Interviewer: What surface does the binder cover on its target, a bacterial HTH araC/xylS-type domain-containing protein? Here are the sequences.

The target, possibly one domain of the full protein: MSRREFQRVRDYCYAHLGQPLSLQTLATLCGLSRFQFLRRFQQHTGMTPHAWLKRLRLEQACRLLSRPEYSVAQVAAEVGFYDQSHFSRAFRQAFAVAPSAW

The starting minibinder, 86 residues long: PPRKLSKAERNAIMDRAYIREERKFLRRNPEALAVVGPAALDESVPDETDDQLLRFAEWLVENPDGEDRFYRDFDRAHARAIRRAQ

Predicted complex (target, then binder):
């Protein structure tokens, strides 16, 4: 996977963090099948696209949680989690604290 | 002389080879099968869900020796399938 292809995937993911993202969509950005995309993405990043995207969502969540106008529920929805419960669990797994304590 | 395959034909051949080799691998590697789930072995289904594929991909990332064996077998099977179609 070239640096330019990876940047296209990264930019697309950042623009659509709050929405479901399919493997087919990401693969199409690179002109690849789902299976080729997974292999090349893992070679480039050492991660699956799902794990990588979840990390991006949680990093954005940290930025939003530092702002007083956002509740934990609003942040969870904004970064693409179905509900606050799943968000809080993933956030705690990633950062070792609850989102409310960030 | 070998027939030229369209991009769509090459992709379809590759996708079928991947799923076939993944199923063979899962049958031989119970730890990987436990992560992906037994529904992945249902041969009446010609594809797999994104969730099944991502679980397999995560297992491969965590198991480098298994990943090397899988892709070696896949690359060989894929090359054979391409030659057969030409």
């Amino acid at each position: 996977m070239s640096r330019r292809e990876f940047q296209r995937v990264r930019d697309y993911c950042y623009a659509h963090l709050g929405q479901p993202l399919s493997l087919q969509t990401l693969a199409t950005l690179c002109g690849l099948s789902r299976f080729q995309f997974l292999r090349r993405f893992q070679q480039h990043t050492g991660m699956t696209p799902h794990a990588w995207l979840k990390r991006l969502r949680l990093e954005q969540a940290c930025r939003l949680l530092s702002r007083p106008e956002y509740s934990v529920a609003q942040v969870a929805a904004e970064v693409g989690f179905y509900d606050q419960s799943h968000f809080s669990r993933a956030f705690r797994q990633a950062f070792a604290v609850a989102p409310s304590a960030w | 002389p070998p027939r030229k395959l369209s991009k769509a034909e090459r992709n379809a051949i590759m996708d079928r080879a991947y799923i076939r080799e993944e199923r063979k691998f899962l049958r031989r590697n119970p730890e990987a099968l436990a992560v992906v789930g037994p529904a992945a072995l249902d041969e009446s289904v010609p594809d797999e869900t994104d969730d099944q594929l991502l679980r397999f991909a995560e297992w491969l990332v965590e198991n480098p020796d298994g990943e090397d064996r899988f892709y070696r077998d896949f690359d060989r099977a894929h090359a054979r399938a391409i030659r057969r179609a030409q």

Designer: It covers a mostly helical patch. The target's Leu23, Phe35 and Leu38 offer hydrophobic surface, Arg34 and Arg39 supply positive charge, and Gln36, Gln42 and His50 add polar groups. The binder meets them with helices 1, 3 and 4 and a loop. Every structure and outcome here is computed, with no binder made or tested. Each trial is compared with the parent sequence, the best design up to that point.

Interviewer: What does Ile19→Leu do in the binder's helix 1?

Designer: The predicted effect is neutral, so the parent sequence stays. Ile19 rests against the target's Phe35, while leucine finds no lasting contact. That touch appears dispensable.

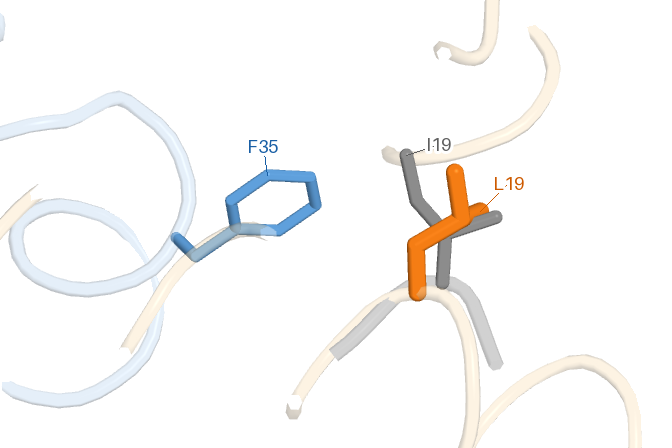
Ile19→Leu near the target's Phe35, with the old side chain gray, the new one orange and target residues blue. In every panel, a dashed line is a polar contact in that particular model; some don't hold up in repeat predictions, and the text doesn't count them.

Interviewer: And Asp75→Met, in helix 4?

Designer: It is predicted to impair binding severely. Asp75 forms a salt bridge with the target's Arg39, and uncharged methionine holds no steady contact. Elsewhere, the target's Phe35 trades the binder's Asp15, Ile19 and Leu53 for Met14 and Phe74, and the binder's Glu58 gains a hydrogen bond to the target's Thr48. The reshuffling apparently cannot replace the charge pair.

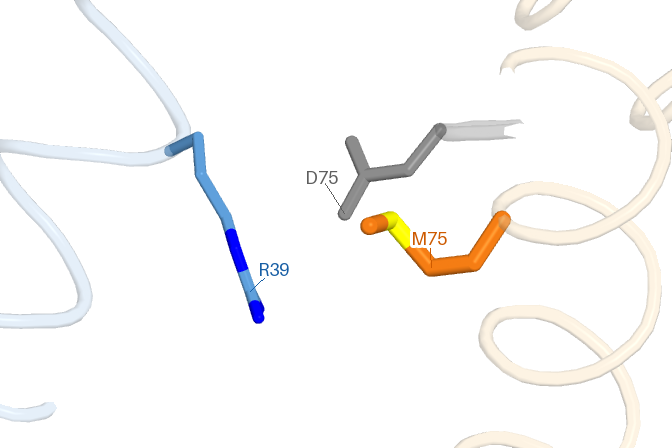
Asp75→Met beside the target's Arg39.

Interviewer: How does Asp50→Phe fare in helix 3?

Designer: It is far inferior by the score. Asp50 makes a salt bridge with the target's Arg34, lies against its Leu23 and hydrogen-bonds to that leucine's backbone. With phenylalanine, the binder has no reliable placement. A bulky nonpolar ring can supply neither polar interaction, which may be why.

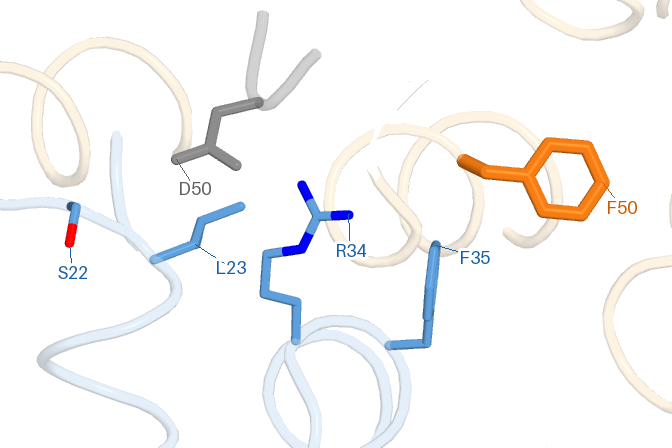
Asp50→Phe laid onto the earlier design's pose, with the target's Ser22, Leu23, Arg34 and Phe35.

Interviewer: What about Asp15→Arg, in helix 1?

Designer: This edit is predicted to improve binding, and it enters the parent sequence. Asp15 hydrogen-bonds to the target's Ser33 and touches Phe35. Arginine gives up the bond but stays against the ring. Its long chain and flat, positive tip plausibly suit an aromatic neighbour better than a short carboxylate does.

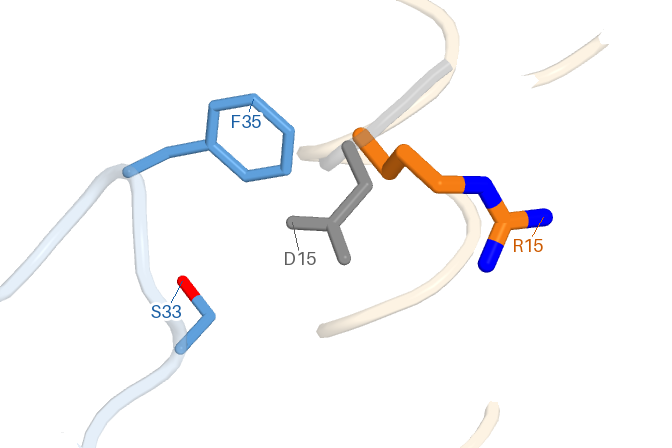
Asp15→Arg with the target's Ser33 and Phe35.

Interviewer: What happens with His78→Leu, in helix 4?

Designer: The predicted effect is strongly negative. His78 has no steady contact with the target, yet the leucine variant cannot be placed with confidence. The contacts do not explain this result.

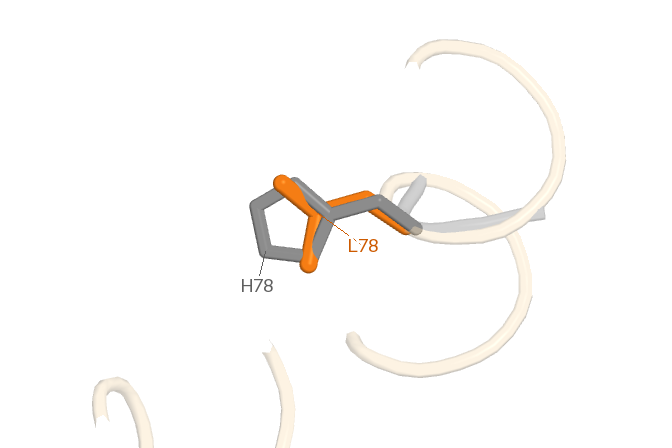
His78→Leu laid onto the earlier design's pose, with no target residue close enough to be drawn.

Interviewer: Where does Met14→Tyr, in helix 1, come out?

Designer: Far below the parent sequence by the score. Met14 leans on the target's Gln36, and tyrosine leaves the complex without a dependable pose. Perhaps flexible methionine fits where a broad, rigid ring cannot.

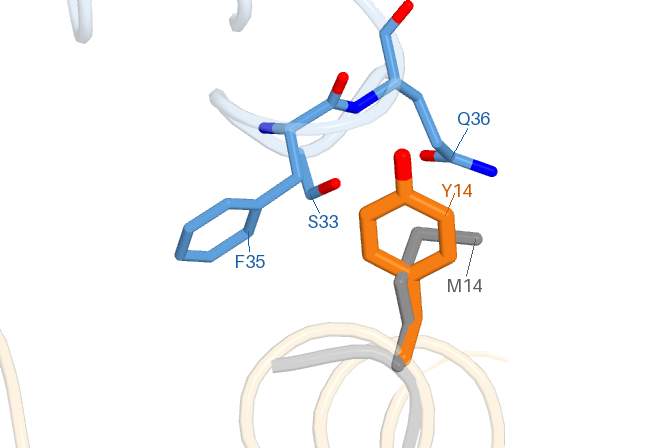
Met14→Tyr laid onto the earlier design's pose, with the target's Ser33, Phe35 and Gln36.

Interviewer: And Leu53→Glu, in helix 3?

Designer: That is predicted to impair binding greatly. Leu53 nestles among the target's Leu23, Arg34, Phe35 and Leu38, while the glutamate variant's position is uncertain. Even with an arginine nearby, burying a charge in such greasy surroundings is probably costly.

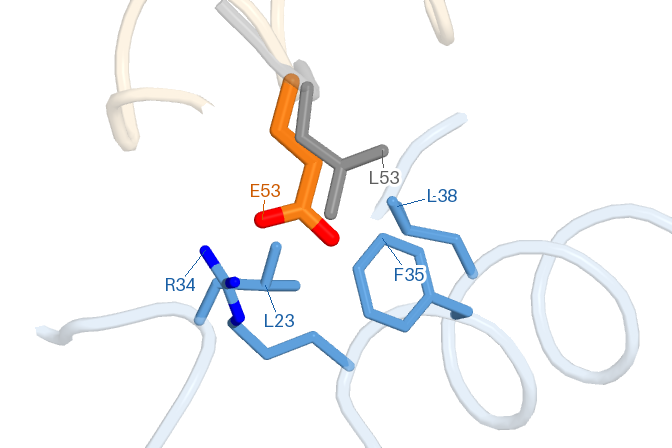
Leu53→Glu laid onto the earlier design's pose, with the target's Leu23, Arg34, Phe35 and Leu38.

Interviewer: What comes of Tyr71→Val, in helix 4?

Designer: The variant is much inferior by the score. Tyr71 lies against the target's Arg39, and with valine no trustworthy arrangement emerges. An aromatic face makes a good partner for arginine, and valine likely lacks both the reach and the surface.

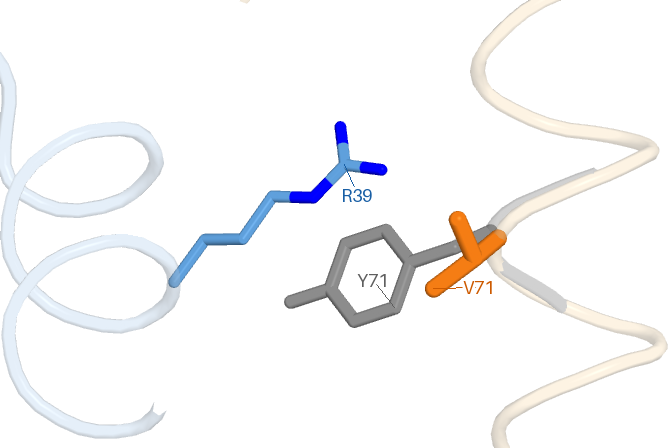
Tyr71→Val laid onto the earlier design's pose, with the target's Arg39.

Interviewer: How about Glu67→Arg, in the same helix?

Designer: It is superior by the score and joins Arg15 in the parent sequence. Glu67 hydrogen-bonds to the target's Gln42, whereas arginine lies against that residue. The binder's Val61 also picks up the target's Met47, and its Ile19 leaves Phe35. A long side chain with a polar end may fit better here, though those other shifts could contribute.

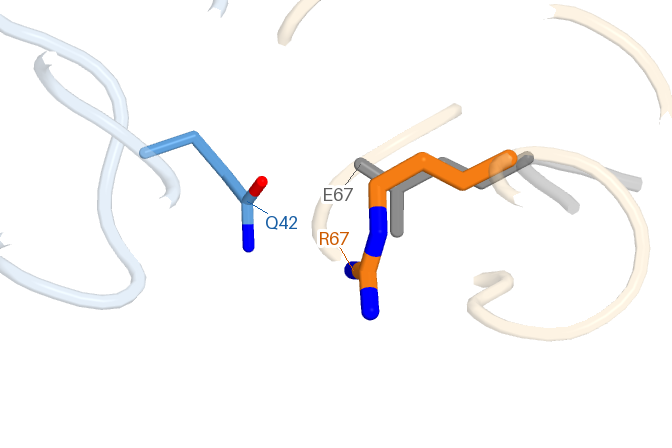
Glu67→Arg beside the target's Gln42.

Interviewer: What does Leu53→Tyr do in helix 3?

Designer: Its predicted effect is sharply negative. Leucine's snug seat among the target's Leu23, Arg34, Phe35 and Leu38 gives way to an unresolved pose. Tyrosine is larger and carries a hydroxyl. Together with the glutamate result, this suggests a pocket that wants a nonpolar side chain of moderate size.

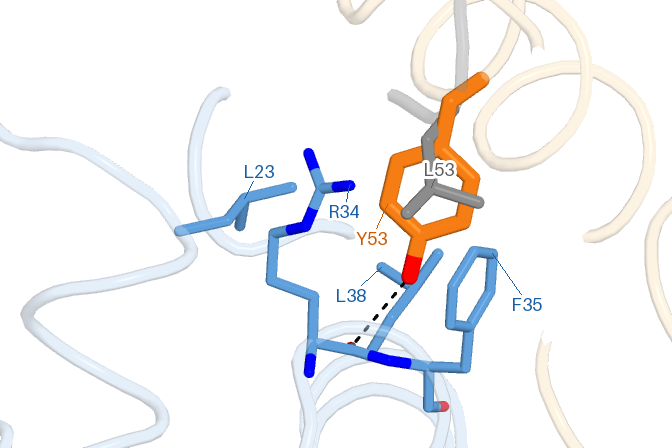
Leu53→Tyr with the target's Leu23, Arg34, Phe35 and Leu38.

Interviewer: And Arg67→Ile, in helix 4?

Designer: Isoleucine is predicted to impair binding badly. Like arginine, it touches the target's Gln42, and the binder's Met14 even gains contact with Phe35, so the contacts do not account for the drop. Since arginine outranks both glutamate and isoleucine, its length or positive charge may matter.

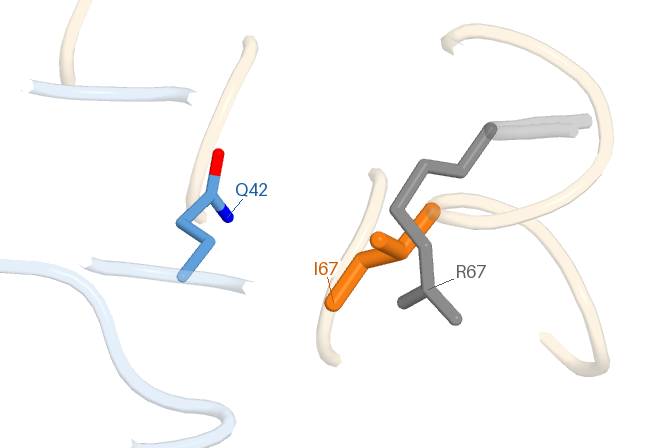
Arg67→Ile beside the target's Gln42.

Interviewer: How does Tyr71→Glu turn out, in that helix too?

Designer: By the score, it is markedly inferior. Glutamate could in principle pair with the target's Arg39, but it only grazes that residue and Gln42. The binder's Arg67 also loses Gln42, although its Met14 and Ile19 gain the target's Phe35. As with valine, the missing aromatic surface is a likely cause.

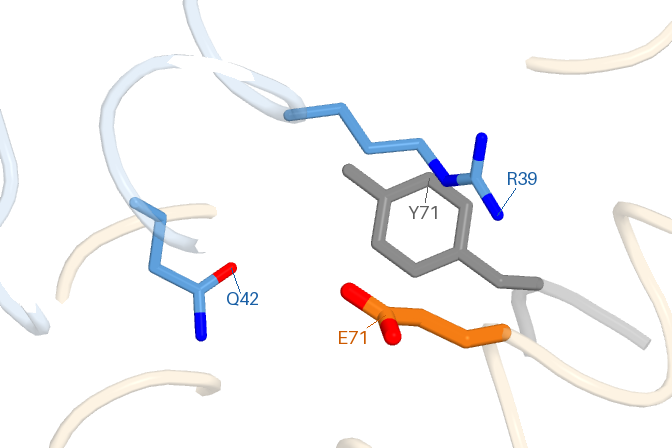
Tyr71→Glu with the target's Arg39 and Gln42.

Interviewer: What about Leu54→Ala, in helix 3?

Designer: Predicted binding is essentially unchanged, and the parent sequence keeps leucine. Leu54 sits against the target's Leu23 and His50, while alanine merely brushes His50. This packing seems to contribute little, despite being next door to the binder's Leu53.

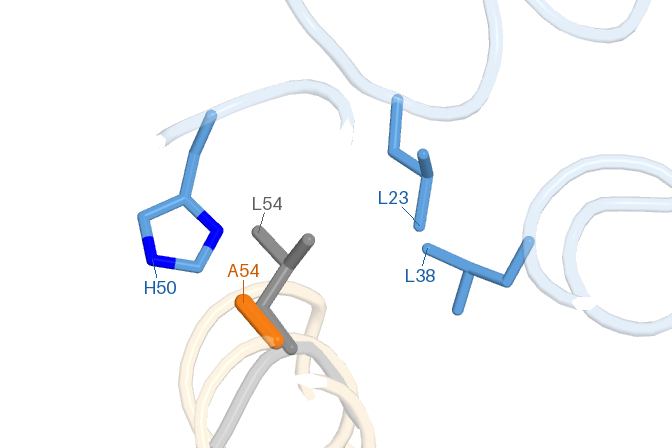
Leu54→Ala with the target's Leu23, Leu38 and His50.

Interviewer: And Asp75→Gly, in helix 4?

Designer: The predicted effect is negative, and large. Glycine has no side chain to pair with the target's Arg39, and the pose becomes unreliable. It may also loosen the helix, but methionine, which suits helices, fares poorly too. The lost salt bridge is the likelier shared cause.

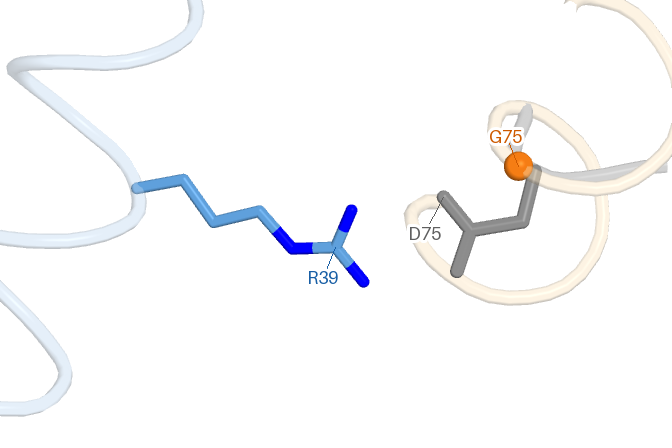
Asp75→Gly laid onto the earlier design's pose, with the target's Arg39.

Interviewer: What is the result of Val61→Phe, in helix 3?

Designer: It is predicted to impair binding, plainly though not drastically. Val61 touches the target's Met47, while phenylalanine meets Gln42 and Gly46 instead. The binder's Asp50 gains a hydrogen bond to the backbone of the target's Leu23, and Glu58 reaches the target's His50, but Arg67 loses Gln42. The ring may be crowding that arginine out.

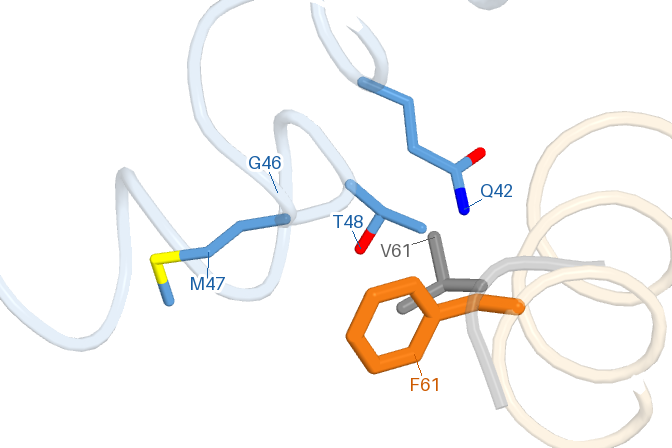
Val61→Phe with the target's Gln42, Gly46, Met47 and Thr48.

Interviewer: What does Lys7→Arg change in helix 1?

Designer: The two are about level by the score, so lysine stays. Lys7 hydrogen-bonds to the backbone of the target's Gly31 in the starting design, but only skims it in the parent sequence, as does arginine. Exchanging positive side chains at this fringe appears to matter little.

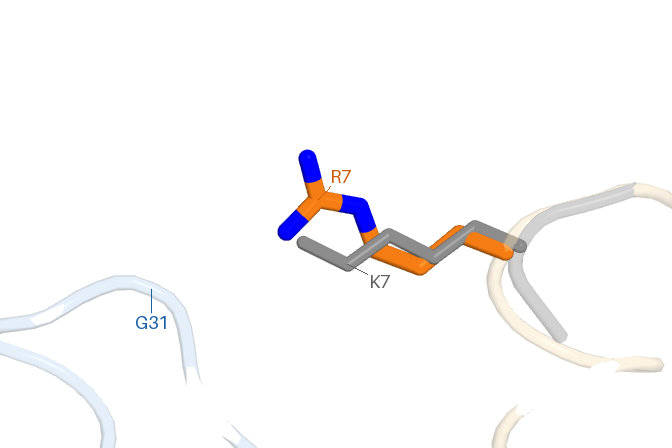
Lys7→Arg near the target's Gly31.

Interviewer: Which design is best overall?

Designer: The one carrying Asp15→Arg and Glu67→Arg. It is far superior to the start by the score, and its interface is predicted with confidence.

Its sequence is: PPRKLSKAERNAIMRRAYIREERKFLRRNPEALAVVGPAALDESVPDETDDQLLRFAEWLVENPDGRDRFYRDFDRAHARAIRRAQ

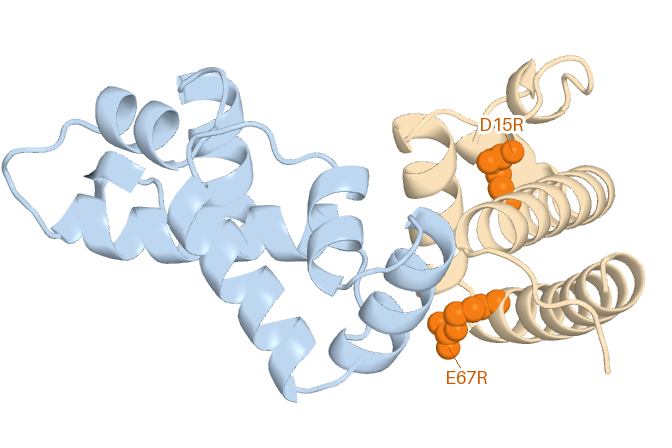
The whole final complex, with the target pale blue, the binder pale orange and the side chains that differ from the start as orange spheres.

Interviewer: So what does this target want from a binder?

Designer: The predictions favor a medium-sized hydrophobic residue, leucine, at binder position 53, among the target's Leu23, Arg34, Phe35 and Leu38. They favor aspartates at 50 and 75, paired with the target's Arg34 and Arg39, and an aromatic tyrosine at 71 against Arg39. Arginine is preferred at 15, beside the target's Phe35, and at 67, beside its Gln42, even though each replaces a hydrogen bond. The binder's Tyr18, Asp47, Glu48 and Ala57 also make contact, but no trial probes them.

Binder positions 7, 19 and 54 tolerate the edits tried. The predictions argue against removing the charge at 50 or 75, putting charge or bulk at 53, and losing the ring at 71. They also disfavor large rings in place of Met14 or Val61, isoleucine at 67, and leucine in place of His78, even though that histidine has no steady hold on the target.